# Editing a nanobody against ribosomal protein uL24

The target is large ribosomal subunit protein uL24 from Bacillota: MAVLHYKKGDEVVVLSGKDKGRHGKIQKVLPKDNAVVIEGINLAKKHAKPTKANPQGGVIDKSLPMDISKVMVICSGCNKPTRIRRDRAVDGALVRICRHCGRTLD

The starting binder is a nanobody, numbered sequentially along its chain: QVQLQESGGGLVQPGGSLRLSCAASGSISSYISHGWYRQPPGKQREWVATIFGADFTLYADSVKGRFAISRDNAKNTVYLQMNDLKPEDTAVYYCNAGRGSVESWGQGTQVTVSS

Modelled complex:
């Protein structure tokens, strides 16, 4: 389904809600929830337990999942948000194509 | 890294118009997004509009239909056309350019809407 068109590392723009107009990189894809987690987007406060990476713990911002209907991938070739067209590469692998400029999104 | 300079601010009557300019030095084509933010008196900076590539635009609900963001690649400049201005549009307006986690900001231009 449409969530499977998104990959960790994709740059996306937020199309609606409190973060509309902001963009960021996908950190996780959550197919079961039809959602993605975007670095620095949809932040909520969370109490973090101390860890080796963050020994102080405390209140931190955590990016929460966002429904894919609220985002659109940004083509690195033309810098425009785009719907994804999928096609077969020469080696038979499925690739994602920008509908504006025709470049791959991979 | 691009350096940004805003201009075109000023004092205007309610219902009036202004066009803000954001002139860039350096390579603006390497940036994904160009946008406008504003900081009203005593408030936090808030997003106004963003343009991606040549013509993909997004606007805050409070300005949609009144403001238009555009870009002129030949002049390396981003514009914000502001129509039907209201007192609540009074703010320092900042332009910005973004590429992933890298952002560049202008120093701001004052817009005051008052009778």

All structures and binding outcomes here are computational predictions, and none comes from an assay.

## 1. I32V and S33R

In the binder's CDR1, I32 rests against target E11 and I74, and S33 hydrogen-bonds to target H23. Do I32V and S33R together impair binding?

Yes, predicted binding is severely impaired, and no reliable bound structure emerges. Valine may reach the target less well, or arginine may crowd a space suited to serine. The starting design stays.

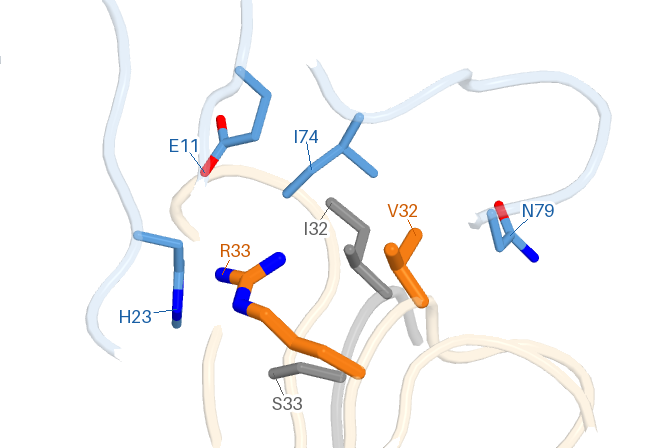
I32V and S33R near target E11, H23, I74 and N79, with old side chains gray, new ones orange and target residues blue. Here and below, any dashes link polar atoms that lie close in one sampled model; the text follows the consensus of the predictions, so the two can differ.

## 2. Y31D and I32Q

Binder Y31, also in CDR1, hydrogen-bonds through its backbone to target N79, while I32 meets target E11 and I74. Would Y31D with I32Q hurt how the binder sticks?

Yes, it is predicted to hurt badly, leaving the binder's placement uncertain. Glutamine may be too polar beside target I74, though the aspartate could also be responsible. Both edits are dropped.

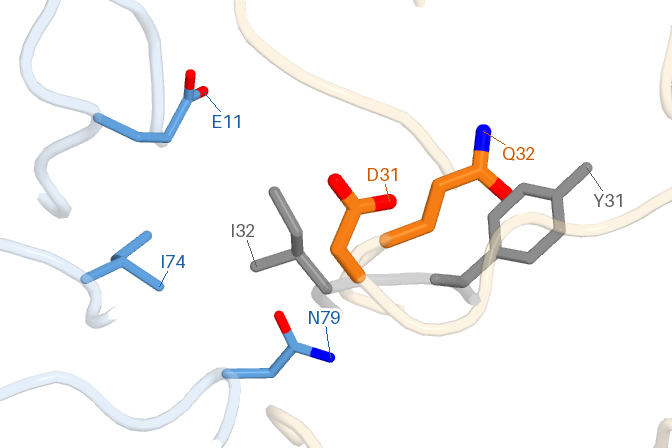
Y31D and I32Q with target E11, I74 and N79.

## 3. F52W

The ring of binder F52, in CDR2, sits among target V13, H23, I74 and P81. Is F52W bad news for binding?

Yes, predicted binding suffers greatly, and the complex cannot be modelled with confidence. Tryptophan is still aromatic, so its larger double ring probably does not fit this spot. F52 stays.

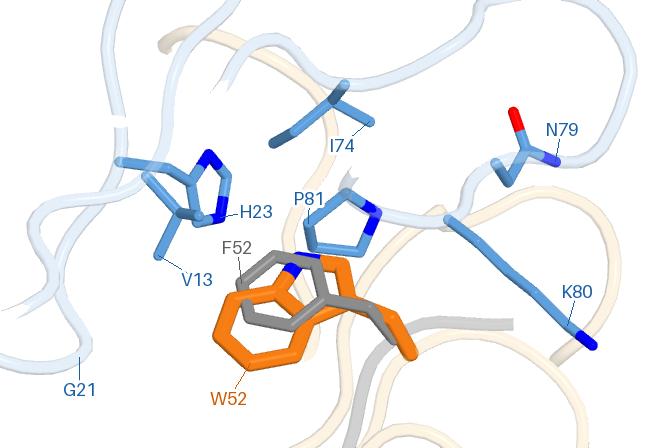
F52W with target V13, H23, I74, P81 and their neighbors.

## 4. R99S

Binder R99, in CDR3, has no lasting contact with the target. Is binding preserved in the R99S variant?

It is predicted to be preserved and improved. S99 only grazes target H23, so new contacts explain little. Shedding a long, positive side chain may help against this lysine-rich target. R99S is carried forward into the best design so far.

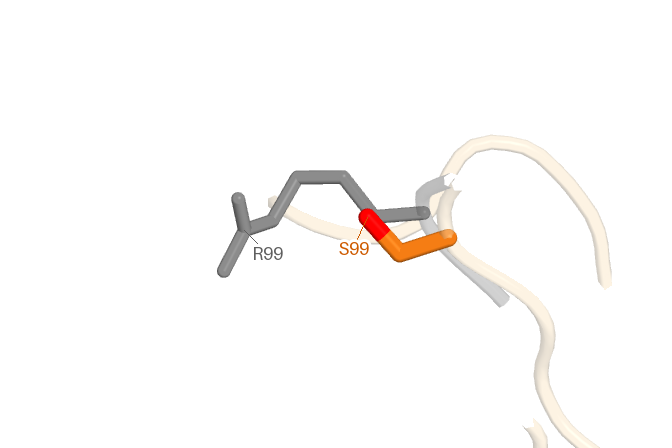
R99S, with no target residue close enough to be drawn.

## 5. Y31F and F52Y

In the best design so far, Y31 just brushes target N79, and F52 lies against target V13, H23, I74 and P81. Do Y31F and F52Y make a better binder?

No, the two designs are predicted to be on par. F31 makes a backbone hydrogen bond to target N79. Y52 keeps the ring's packing and hydrogen-bonds to target H23 and the G21 backbone, while binder G100 gains a backbone bond to H23. The added bonds may only repay the cost of taking polar groups out of water. Neither edit is kept.

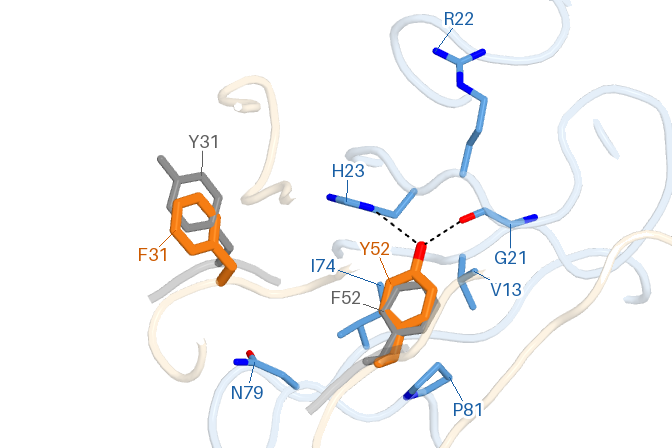
Y31F and F52Y with target V13, G21, H23, I74, N79 and P81.

## 6. F52W and Y59W

In CDR2, F52 fills the patch around target V13 and P81, and Y59 bonds through its backbone to target K20. Does F52W combined with Y59W impair binding?

Yes, predicted binding falls sharply, with no dependable bound arrangement. F52W does this alone in design 3, so little can be learned about Y59W. Both are discarded.

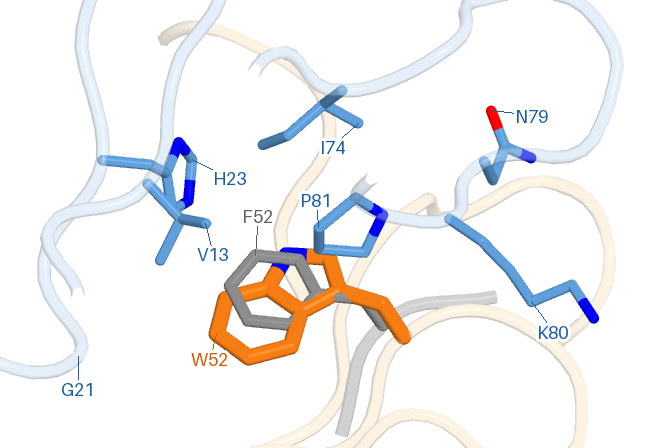
F52W among target V13, H23, I74, P81 and nearby residues.

## 7. F56L and L58M

Further along CDR2, F56 leans on target M72, K80 and P81, and L58 on target L15. Would F56L with L58M hurt the binder's hold?

Yes, the predicted harm is large, and the docking becomes uncertain. Both replacements are hydrophobic, which suggests that shape matters too: leucine lacks a flat ring, and methionine is more flexible than leucine. Neither is retained.

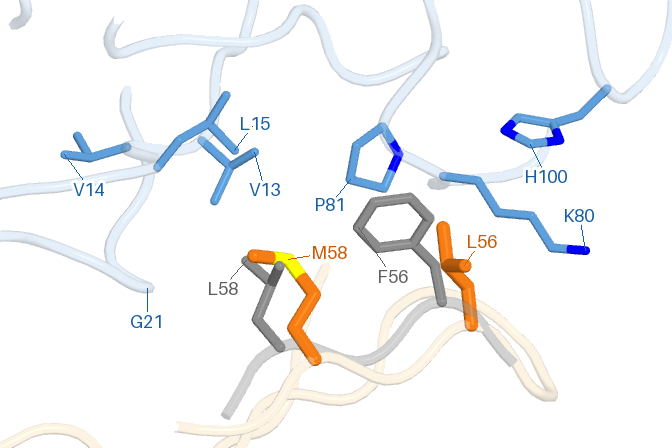
F56L and L58M with target residues including L15, K80 and P81.

## 8. I32N and Y59A

Binder I32 now touches target E11, H23 and I74, and the Y59 backbone bonds to target K20. Are I32N and Y59A bad news for binding?

Yes, predicted binding suffers heavily, and no trustworthy complex forms. Alanine could still make a backbone bond, so the loss of isoleucine's nonpolar surface is a plausible cause. However, the Y59 ring might also support the binder's own fold. Both edits are dropped.

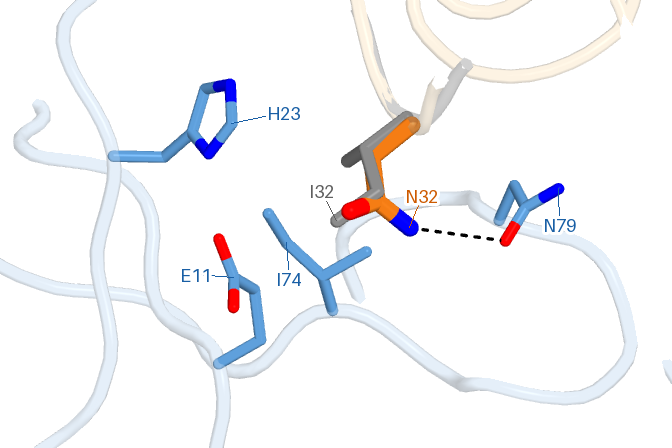
I32N with target E11, H23, I74 and N79.

## 9. S33V and F56V

Binder S33 hydrogen-bonds to target H23, and F56 covers target M72, K80 and P81. Is binding preserved with S33V and F56V?

No, it is predicted to be greatly reduced, and the binder has no clear position. Valine offers neither serine's hydroxyl nor phenylalanine's broad face, and either loss could be the cause. The best design so far stands.

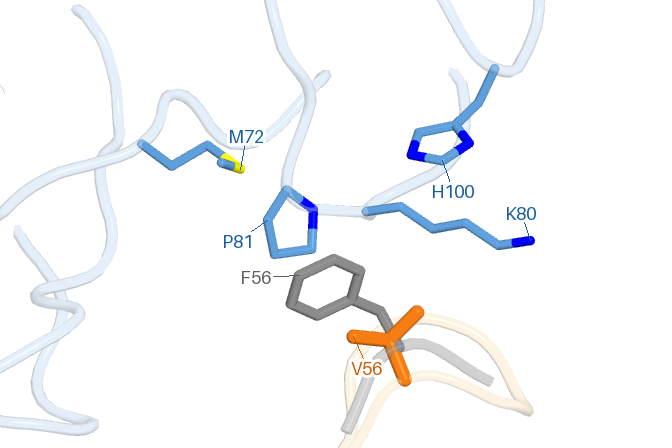
F56V with target M72, K80, P81 and H100.

## 10. D55G and F56L

Binder D55, in CDR2, forms a salt bridge with target K80, and its neighbor F56 rests on that lysine as well as M72 and P81. Do D55G and F56L make a better binder?

No, it is predicted to be far poorer, without a convincing bound structure. Removing both the charge and the ring probably loosens the loop's hold around target K80. Neither edit is kept.

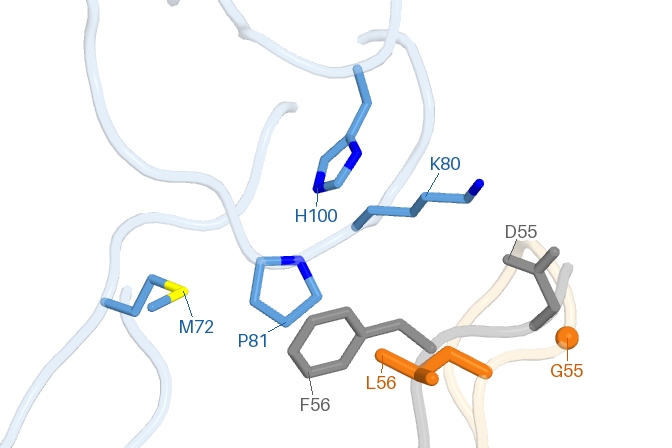
D55G and F56L with target M72, K80, P81 and H100.

## 11. F52V and E103H

Binder F52 contacts target V13, H23, I74 and P81, while E103, in CDR3, has no steady partner. Do F52V and E103H impair binding?

Yes, predicted binding is impaired. V52 keeps target V13, I74 and P81 but no longer reaches H23, which binder H103 skims. Binder S33 now packs against H23, and T50 packs against target G21 and bonds to its backbone. The salt bridges from binder D55 to target K80 and from framework D61 to target K20 disappear.

The smaller valine may let the binder shift, although E103H could contribute. Both edits are dropped.

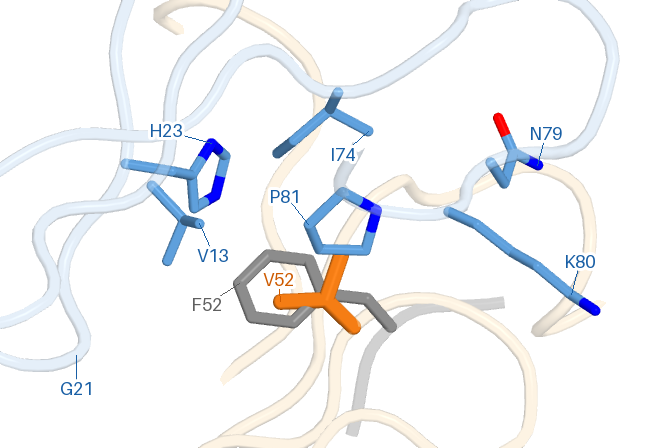
F52V with target V13, H23, I74, P81 and surrounding residues.

## 12. T50N and G100S

Binder T50, in CDR2, lightly touches target G21, and G100, in CDR3, grazes target E11 and H23. Would T50N with G100S hurt how the binder sticks?

No, it is predicted to help. N50 hydrogen-bonds to the backbone of target G21, while S100 only skims target E11 and K25. Asparagine's amide suits an exposed backbone and may explain the gain, but neither edit is tested alone. Both join R99S in the best design so far.

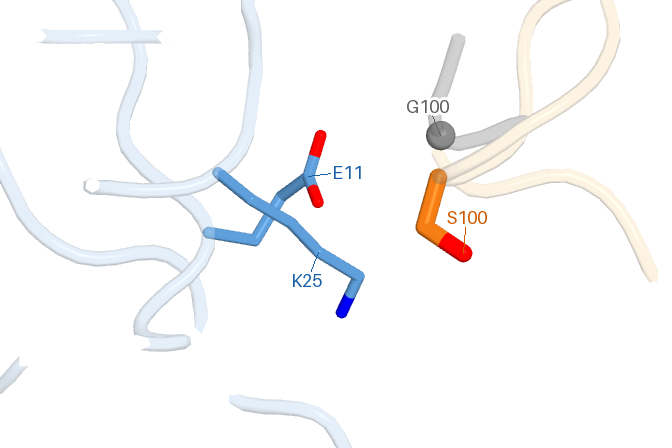
G100S with target E11 and K25.

## 13. G98R and S100P

In CDR3, G98 makes faint contact with target H23, and S100 with target E11 and K25. Are G98R and S100P bad news for binding?

No, the predicted effect is neutral. R98 lies against target H23 and hydrogen-bonds to its backbone, and P100 keeps serine's light contacts. The cost of pinning down a flexible arginine may offset what it gains. Neither edit is carried forward.

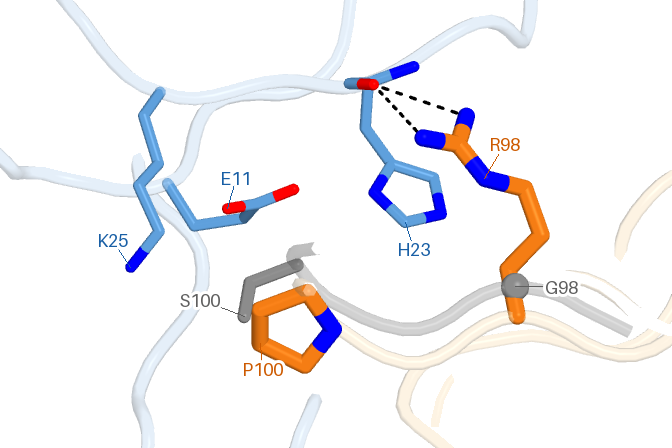
G98R and S100P with target E11, H23 and K25.

## 14. S99R and S100P

Binder S99 brushes target H23, and S100 brushes target E11 and K25. Is binding preserved with S99R and S100P?

No, predicted binding is much reduced. R99 still only grazes H23, and P100 presses against E11 and K25, while binder L58 loses target L15. Arginine is the likelier cause, since removing it helps in design 4 and proline is tolerated in design 13, albeit beside another edit. Both serines stay.

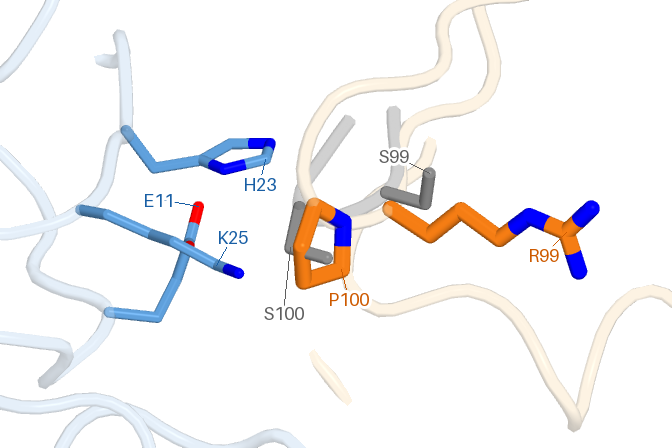
S99R and S100P with target E11, H23 and K25.

## 15. I32Q and D55A

Binder I32 nestles against target E11, H23 and I74, and D55 pairs with target K80. Do I32Q and D55A make a better binder?

No, it is predicted to be much poorer, and its placement is unreliable. The edits remove a hydrophobic side chain from CDR1 and a complementary charge from CDR2, and their effects cannot be separated. Both are discarded.

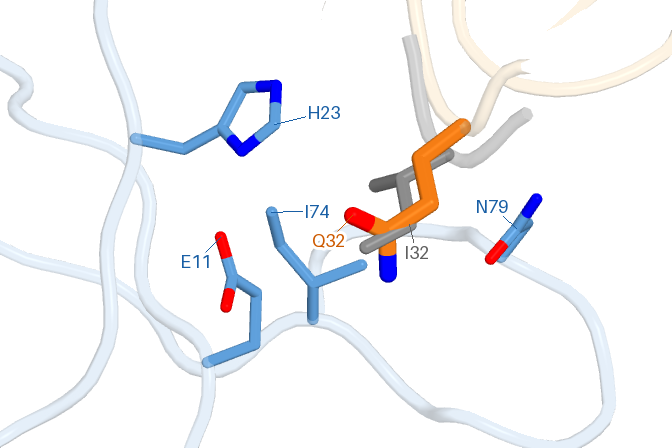
I32Q with target E11, H23, I74 and N79.

## 16. F52Y and E103Q

Binder F52 sits against target V13, H23, I74 and P81, and E103 makes no consistent contact. Do F52Y and E103Q impair binding?

No, they improve predicted binding. Y52 keeps target V13 and P81, gives up packing against H23 and I74, and hydrogen-bonds to the G21 backbone. Q103 also lacks a steady partner.

Tyrosine plausibly suits a nonpolar patch edged by exposed backbone. Yet F52Y brings no gain alongside Y31F in design 5, so the benefit may depend on E103Q or on N50 and S100. Both edits enter the best design so far.

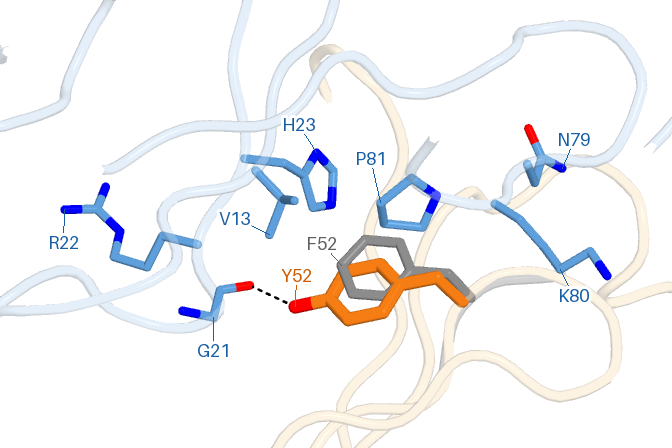
F52Y with target residues including V13, G21, H23 and P81.

## 17. D55E and G98L

Binder D55 forms its salt bridge with target K80, and G98 lightly touches target H23. Would D55E with G98L hurt the binder's hold?

Yes, it is predicted to hurt a great deal. E55 finds no steady partner despite keeping the charge. Binder L98 and Y52 pack against target H23, Y52 also hydrogen-bonds to it, and F56 reaches target H100. Meanwhile, binder I32 loses target E11 and H23, and S33 loses its bond to H23.

Glutamate may be too long for the salt bridge, and leucine may push CDR1 aside. Neither edit is kept.

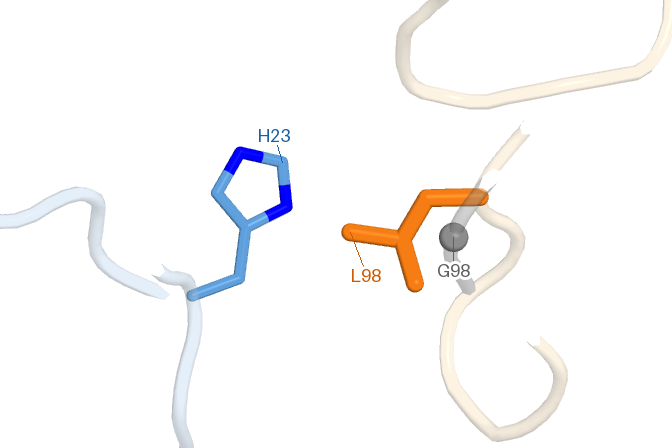
G98L with target H23.

## What this target wants from a binder

The best overall is design 16, which carries T50N, F52Y, R99S, G100S and E103Q. Its interface is confidently modelled, and it is predicted to bind far better than the starting design.

Its sequence is: QVQLQESGGGLVQPGGSLRLSCAASGSISSYISHGWYRQPPGKQREWVANIYGADFTLYADSVKGRFAISRDNAKNTVYLQMNDLKPEDTAVYYCNAGSSSVQSWGQGTQVTVSS

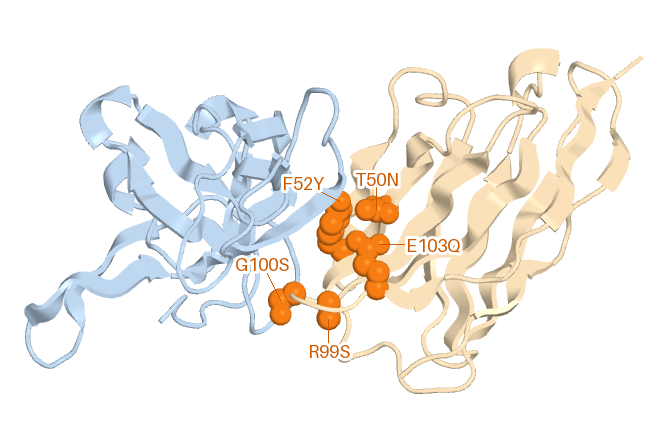
The final complex, with the target pale blue, the binder pale orange and side chains that differ from the start as orange spheres.

The predictions favor an interface carried mainly by CDR1 and CDR2. Binder position 52 suits a single aromatic ring over target V13 and P81, with tyrosine also reaching the G21 backbone, as N50 does. They favor keeping hydrophobic I32 against target E11, H23 and I74, small polar S33 at H23, short acidic D55 at K80, aromatic F56 over M72, K80 and P81, and L58 at L15. These preferences rest largely on paired edits, so individual contributions remain uncertain.

Backbone bonds from binder Y31 and G53 to target N79, and from Y59 to target K20, complete the surface. In the framework, W47 rests on target K20 and G21, and D61 pairs with K20. Binder K64 remains close to that same lysine, a possible repulsion that is untested.

CDR3 contributes little direct contact, and the predictions favor serine over arginine at position 99. They argue against tryptophan at 52, and more tentatively against valine there, smaller or polar replacements for I32, and giving up S33, D55 or the F56 ring. Added contacts alone do not ensure better predicted binding, especially when existing ones are lost.